Designing a minibinder against the UPF0102 protein OP10G_1711

The most distinctive residue of this site is a phenylalanine that the target displays on a helix, with arginines on one side and glutamine, leucine and alanine further along. The target is the UPF0102 protein OP10G_1711 from Fimbriimonadaceae, and the binder is a helical minibinder of 86 residues. Every structure and every ranking below is a model's prediction, so experiments could turn out differently.

Target sequence: MPNLRSVGRLAEDRAADFLIQEGFTIVTRRYKARHGELDLIALEGDLLVFVEVKERRKAGYVPEESIGDAKRRSLFLAGQQYLADVEEPEREVRFDLITIDADGLRHYRDILSE

Starting binder sequence: QSLAEALAAFLRAALDIAEARRSGSPIPREKRRRYRRAITPAVLVVIREEDEAYEDDDDDGGAGALRALLDFLFYAYQAFERLLRR

Modelled complex:
């Protein structure tokens, strides 16, 4: 019997599969920290990428406002905790967003610096 | 590492980046590395202090100040990452 929380895992599985097809290596899934979670942690070559996955009922473009400051702060804090846990505090990272809706999957790169 | 020490290290490294940017000089790789090495410990020390304050039910003022410090570190991170990508 599927866990009701597994609905979000299906979107995460699709996102992970997409990233693998694009040449990423998945390092960790559903990393939990005190101030937030990282849905997927992946490598694009040597670059460590933290990926937020957002499933939407509404099709179309995802404006920058849909990822608010509170979520962005949560991703930042979780990323720093991860870097400490793996003892790589100087490592350059990137935060990405993947959205999945009725029109498909979209990948937005570098959502915390721009 | 104490809270004060972690914050001082971060602030020093951030000021070095800001100074290099204002002079128009390229930001040296070592200054970028030192900045990155400083942000993670600063964030973690504040998180640890916040966890200790949160477990103490009677210290709302301390938790609020620590939350504001995490906000500062987050906004500083965004600003300096923009500088570093140029």
């Amino acid at each position: 019997m599927p866990n009701l929380r597994s609905v979000g895992r299906l979107a995460e599985d699709r996102a992970a599969d997409f990233l693998i097809q694009e040449g990423f290596t998945i390092v960790t899934r559903r990393y939990k920290a005190r101030h937030g979670e990282l849905d997927l942690i992946a490598l694009e070559g040597d670059l460590l990428v933290f990926v937020e996955v957002k499933e939407r009922r509404k099709a179309g473009y995802v404006p920058e406002e849909s990822i608010g400051d509170a979520k962005r702060r949560s991703l930042f804090l979780a990323g720093q905790q991860y870097l400490a846990d793996v003892e790589e505090p100087e490592r350059e990272v990137r935060f990405d967003l993947i959205t999945i809706d009725a029109d498909g999957l979209r990948h937005y790169r570098d959502i915390l610096s721009e | 590492q104490s809270l004060a020490e972690a914050l001082a290290a971060f602030l020093r490294a951030a000021l070095d980046i800001a100074e290099a940017r204002r002079s128009g000089s390229p930001i040296p790789r070592e200054k970028r590395r030192r900045y990155r090495r400083a942000i993670t410990p600063a964030v973690l020390v504040v998180i640890r202090e916040e966890d200790e304050a949160y477990e103490d039910d009677d210290d709302d003022g301390g938790a609020g100040a620590l939350r504001a410090l995490l906000d500062f570190l987050f906004y500083a991170y965004q600003a300096f990452e923009r500088l570093l990508r140029r």

The phenylalanine is the target's F76. Around it lie the target's R72, R73, L77, Q80 and A84 on helices, the strand residue F95, and loops carrying acids such as E90, E92, D110 and E114. The binder meets this surface with its helices 2 and 3. On helix 2, R33 and R37 form salt bridges with the target's E90, while D51 pairs with the target's R34. On helix 3, F74 and Y77 lie against F76, and D71 pairs with the target's R73. Each variant below is compared with the parent sequence, meaning the best design up to that point.

1. The first mutation is F74V, on binder helix 3. In the parent sequence, F74 packs against the target's R72, R73 and F76. The variant ranks worse, and the parent sequence stays as it is. V74 still reaches R73 and F76 but loses R72, and hydrogen bonds from the binder's E50, Y75 and Q78 to the target disappear as well. A likely reason is size: valine is smaller than phenylalanine and has no aromatic ring to lay over this surface.

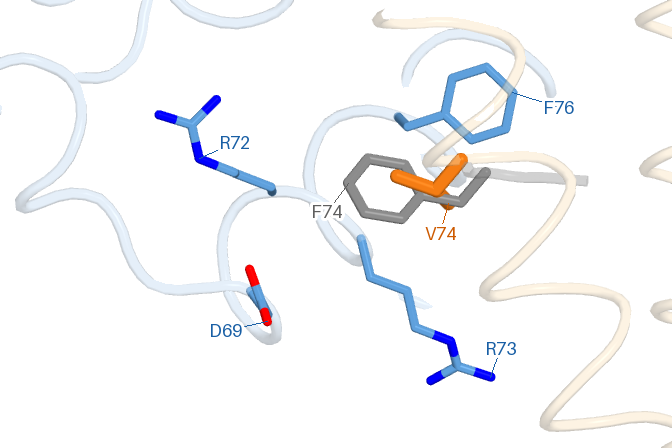
Close-up of F74V, with the old side chain in gray, the new one in orange and the target's D69, R72, R73 and F76 in blue. Throughout, dashed lines are the polar contacts of just the one model drawn; a bond that most other predictions lack is treated as absent in the text.

2. The next variant combines E50P and Y54R on helix 2 with F74H on helix 3. E50 hydrogen-bonds to the target's H35, Y54 makes only slight contact with the target's R34, and F74 covers R72, R73 and F76. Together the three mutations are expected to hurt badly, so none is kept. The model gives no trustworthy placement for the new side chains, which leaves no contacts to interpret. Proline is a poor fit inside a helix and may contribute, but the variant cannot separate the three changes.

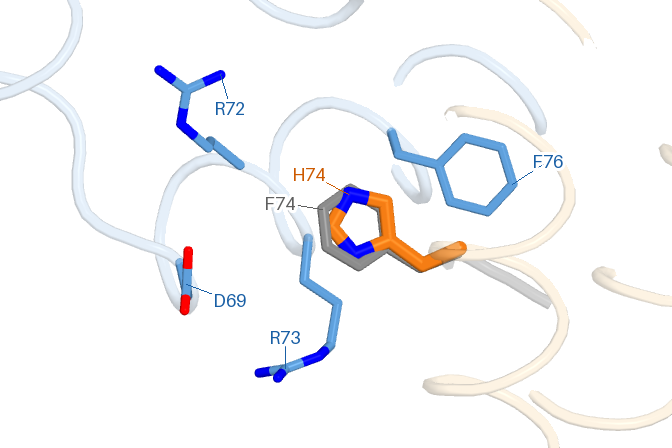
Close-up of F74H, with the target's D69, R72, R73 and F76.

3. R36K tests a basic position on helix 2, where R36 packs against the target's E90 and E92. The predicted effect is close to nil, and the parent sequence is retained. K36 sits more loosely, lightly touching P89, E90 and E92. Lysine keeps the positive charge facing these acids, which probably explains why so little changes.

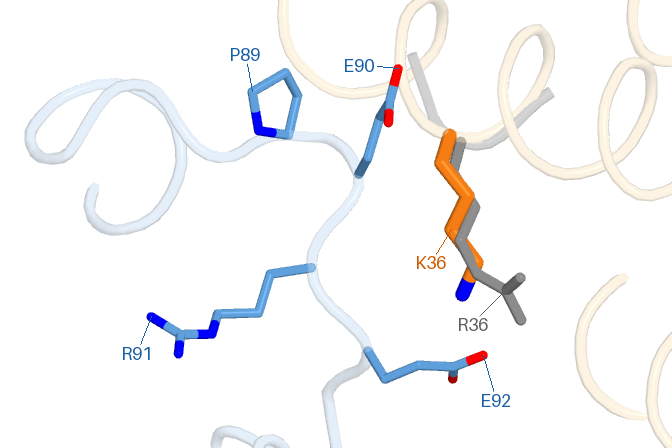
Close-up of R36K, with the target's P89, E90, R91 and E92.

4. I47M changes a helix 2 residue that packs on the target's H35. This variant outperforms the parent sequence in silico, and M47 is carried forward. M47 keeps H35 and adds the target's L77. Elsewhere, Y77 gains contact with L112 and R82 gains a hydrogen bond to the backbone of E114, while Q78 loses its hydrogen bond to the backbone of L112. The longer, flexible methionine probably helps by extending the hydrophobic contact to L77.

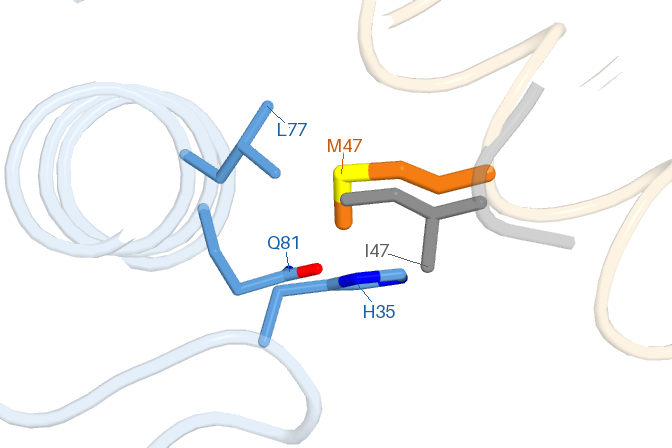
Close-up of I47M, with the target's H35, L77 and Q81.

5. Y77I alters the helix 3 tyrosine that packs on the target's F76, F95 and L112. The predicted effect is negative, and Y77 stays. I77 retains only F76. The binder's I39 also loses its contact with F76, R85 loses its salt bridge with E92, and R67 now lies near the target's R73, two positive charges close together. The simplest inference is that isoleucine, smaller and not aromatic, cannot span the surface that tyrosine covers.

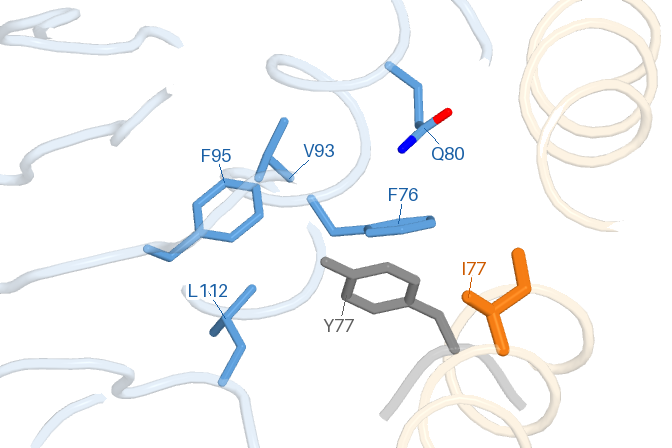
Close-up of Y77I, with the target's F76, Q80, V93, F95 and L112.

6. This variant pairs V43T on helix 2 with R85K on helix 3. V43 packs on the target's F76 and Q80. R85 forms salt bridges with E92 and D110, and its side chain hydrogen-bonds to the backbone of V93. The pair ranks better, and both mutations enter the parent sequence. T43 keeps the same two neighbors, while K85 holds the salt bridge with D110, gives up E92 and hydrogen-bonds to S113. These contacts do not clearly explain the gain, and nothing here shows which mutation is responsible.

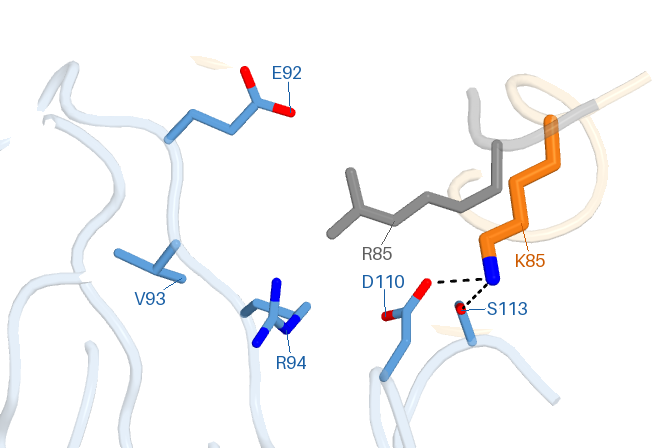
Close-up of R85K, with the target's E92, V93, R94, D110 and S113.

7. Three helix 3 mutations arrive together: Y75E, Y77F and K85R. Y75 hydrogen-bonds to the target's D69, Y77 packs on F76 and F95, and K85 pairs with D110 and hydrogen-bonds to S113. The combination underperforms by a wide margin in silico, and the parent sequence is unchanged. F77 keeps F76 and F95 and also meets L112, and R85 forms salt bridges with both E92 and D110. E75, however, has no lasting contact with the target. An acid so near D69 would face a like charge, a plausible cause, though the variant does not isolate it.

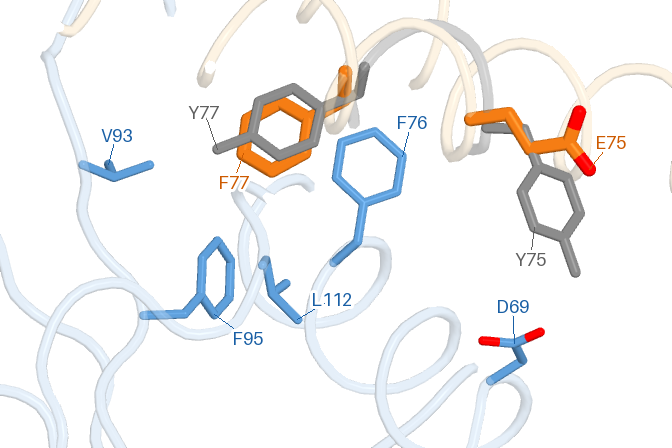
Close-up of Y77F and Y75E, with the target's D69, F76, V93, F95 and L112.

8. L73A trims a helix 3 leucine that makes only slight contact with the target's F76. The mutation is expected to hurt badly, so L73 remains. A73 touches F76 just as lightly, and T40 even gains packing on Q80, so the interface contacts do not account for the drop. Perhaps the lost hydrophobic bulk matters within the binder itself.

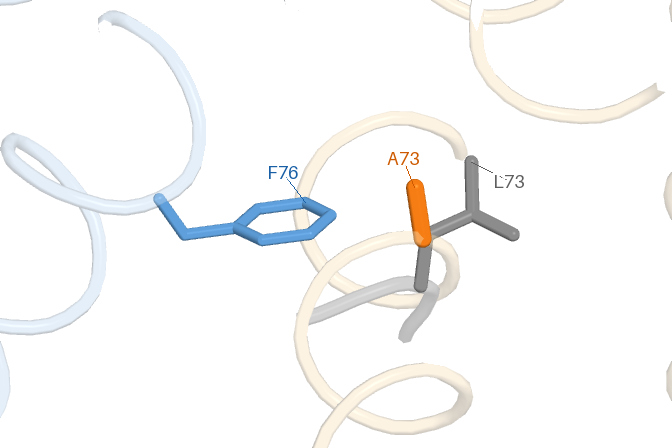
Close-up of L73A, with the target's F76.

9. R36E, R37S and L44F all fall on helix 2. R36 packs on the target's E92, R37 packs on and forms a salt bridge with E90, and L44 packs on Q81 and A84. The variant ranks far worse, and none of the three is kept. E36 only grazes P89, S37 touches E90 without a salt bridge, and F44 keeps A84 but loses Q81, although M47 gains Q81. Losing positive charge beside target acids is a reasonable suspect, but L44F changes at the same time.

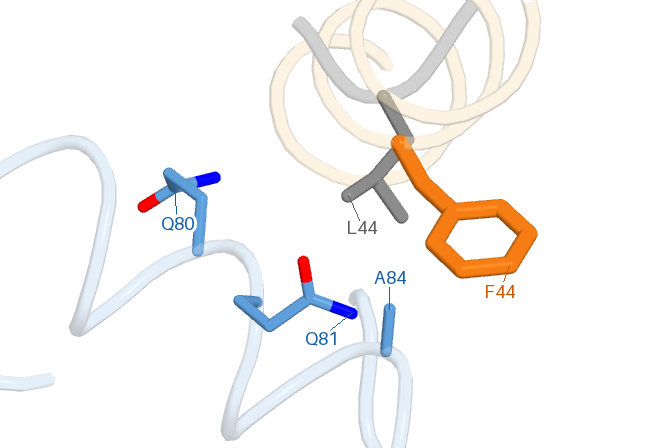
Close-up of L44F, with the target's Q80, Q81 and A84.

10. Here A6H on helix 1 joins T40V on helix 2 and Q78M on helix 3. A6 has no steady contact with the target, T40 hydrogen-bonds to Q80 and packs on P89, and Q78 lightly touches R72 and L112. The predicted effect is positive, and all three mutations join the parent sequence. H6 remains away from the target. V40 packs on L83, A84 and P89, while M78 packs on E114 and shares a backbone-to-backbone hydrogen bond with it. L44 gains Q80, and F74 and Y75 gain packing on D69. Nonpolar valine plausibly suits the patch around L83 and A84, but the share of each mutation is unknown.

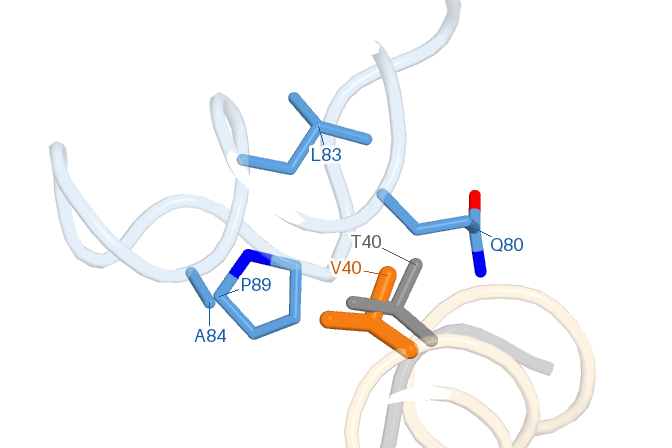
Close-up of T40V, with the target's Q80, L83, A84 and P89.

11. R67N replaces a helix 3 arginine that lies near the target's R73, like charge beside like charge. The variant ranks level with the parent sequence, which is kept. N67 hydrogen-bonds to R73 through both its backbone and its side chain. Removing the charge clash looks favorable on paper, yet the contacts do not explain why no gain follows.

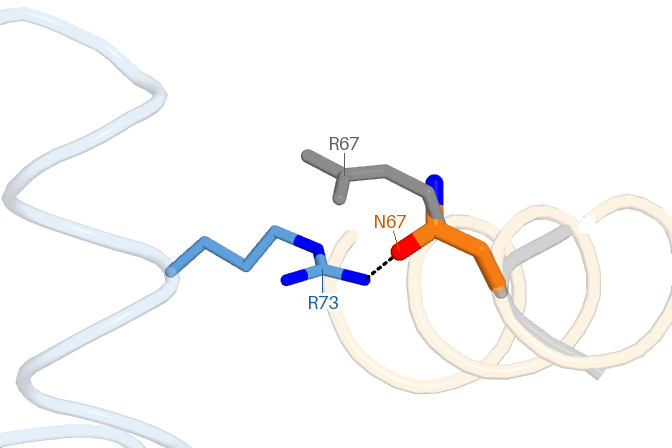
Close-up of R67N, with the target's R73.

12. E81Q changes a helix 3 residue that packs on the target's S113. Little difference is predicted, and E81 stays. Q81 packs on S113 just as before. The two side chains are nearly the same size, so the negative charge probably matters little here.

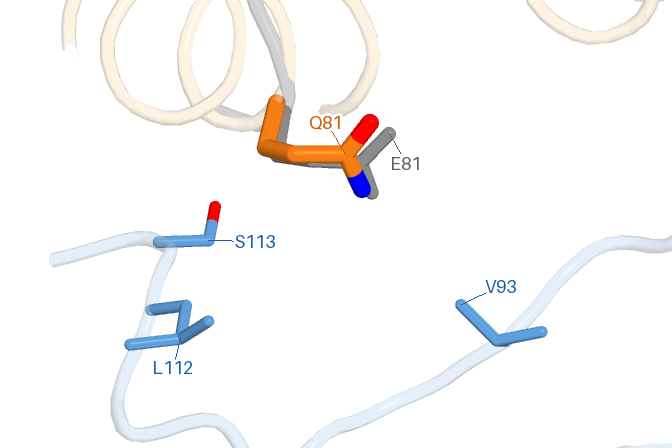
Close-up of E81Q, with the target's V93, L112 and S113.

13. R67N returns, now with S23R at the end of helix 1 and S25E in the loop after it. Neither serine has a steady contact with the target, and R67 again sits near R73. Once more the ranking barely moves, and no mutation is carried forward. R23 and E25 stay clear of the target, while N67 makes the same hydrogen bonds to R73 as before. Changes this far from the interface would be expected to have little direct effect.

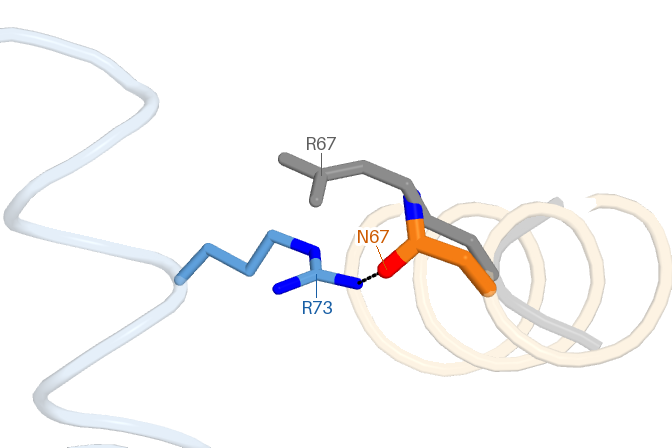
Close-up of R67N, in the variant that also carries S23R and S25E, with the target's R73.

14. M47R places a charge at the helix 2 position where M47 packs on the target's H35 and L77. The variant ranks worse, and M47 is retained. R47 still packs on both residues, but L44 loses A84, L70 loses L77 and F74 loses D69. A charged side chain is probably a poor partner for hydrophobic L77.

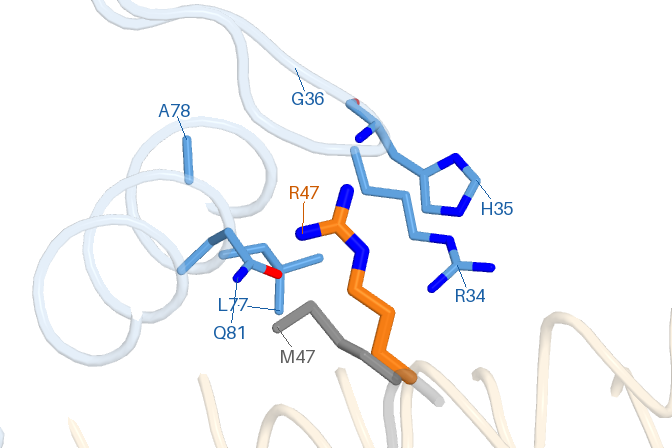
Close-up of M47R, with the target's R34, H35, G36, L77, A78 and Q81.

15. T43L on helix 2 is combined with Y75N on helix 3. T43 packs on the target's F76 and Q80 and hydrogen-bonds to Q80; Y75 packs on D69 and hydrogen-bonds to it. The predicted effect is strongly negative, and the parent sequence stands. The model cannot place the new side chains reliably, so their contacts offer no explanation. Leucine cannot replace threonine's side-chain hydrogen bond, but the effect of Y75N cannot be separated from that loss.

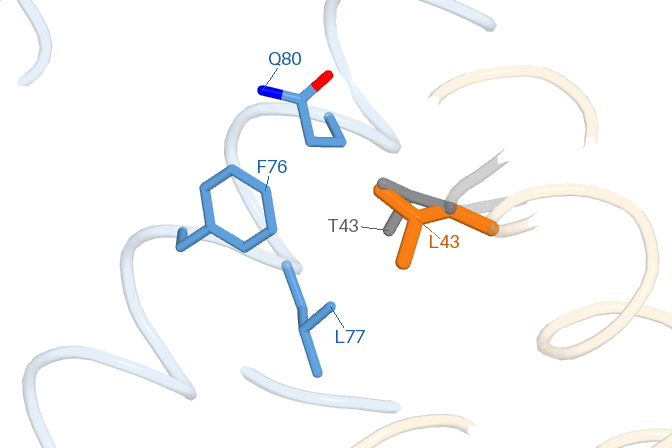
Close-up of T43L, with the target's F76, L77 and Q80.

16. L44M swaps one hydrophobic helix 2 residue for another where L44 packs on the target's Q80, Q81 and A84. It performs about as well as the parent sequence in silico, and L44 is kept. M44 holds Q81 and A84 but not Q80, and a few contacts made by D51, F74 and R82 also drop out. The similar hydrophobic character of the two side chains may explain the small net effect.

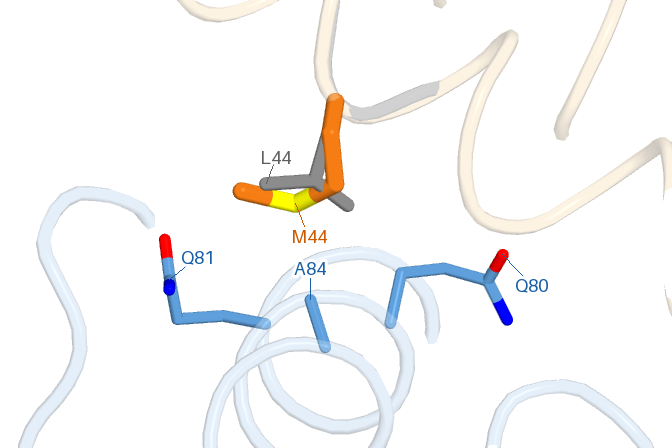
Close-up of L44M, with the target's Q80, Q81 and A84.

17. M47L on helix 2 is paired with Y77N on helix 3. M47 packs on the target's H35 and L77, and Y77 on F76, F95 and L112. The pair is expected to hurt, and neither mutation is kept. L47 still meets H35 and L77, but N77 retains only F76, and L44, F74 and E81 each lose a contact. Asparagine is small, polar and not aromatic, so it is the likelier culprit, though M47L is not tested alone.

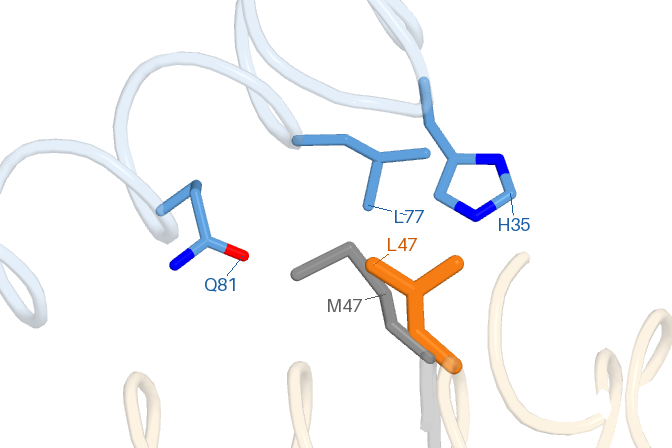
Close-up of M47L, with the target's H35, L77 and Q81.

The best design is therefore the variant from paragraph 10, which carries A6H, T40V, V43T, I47M, Q78M and R85K. It is predicted to be far better than the starting design.

Final binder sequence: QSLAEHLAAFLRAALDIAEARRSGSPIPREKRRRYRRAIVPATLVVMREEDEAYEDDDDDGGAGALRALLDFLFYAYMAFERLLKR

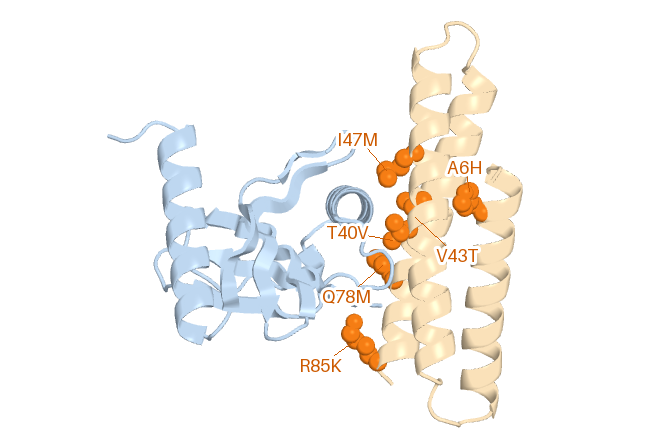
The whole final complex, with the target in pale blue, the binder in pale orange and the side chains that differ from the start shown as orange spheres.

What does this target want from a binder? The predictions favor broad aromatic side chains on helix 3 around F76. F74 outranks valine, and Y77 outranks isoleucine; histidine at 74 and asparagine at 77 also fare badly, though only in company. Y75 appears useful beside D69, but its replacements were never tested alone.

On helix 2, position 47 favors a long, flexible, uncharged side chain against H35 and L77: methionine outranks both isoleucine and arginine. Position 44 accepts leucine or methionine. Valine at 40 and threonine at 43 belong to improved designs, but their separate contributions remain open.

Charge should complement the target. Basic residues at 33, 36 and 37 suit the acids E90 and E92, with lysine about as good as arginine at 36. Acidic D51 and D71 face R34 and R73, and K85 pairs with D110. The predictions advise against placing acids beside E90, E92 or D69, though the variants that did so also changed other residues. L73 deserves protection despite its slight contact with the target, while positions 67 and 81 tolerate the substitutions tried.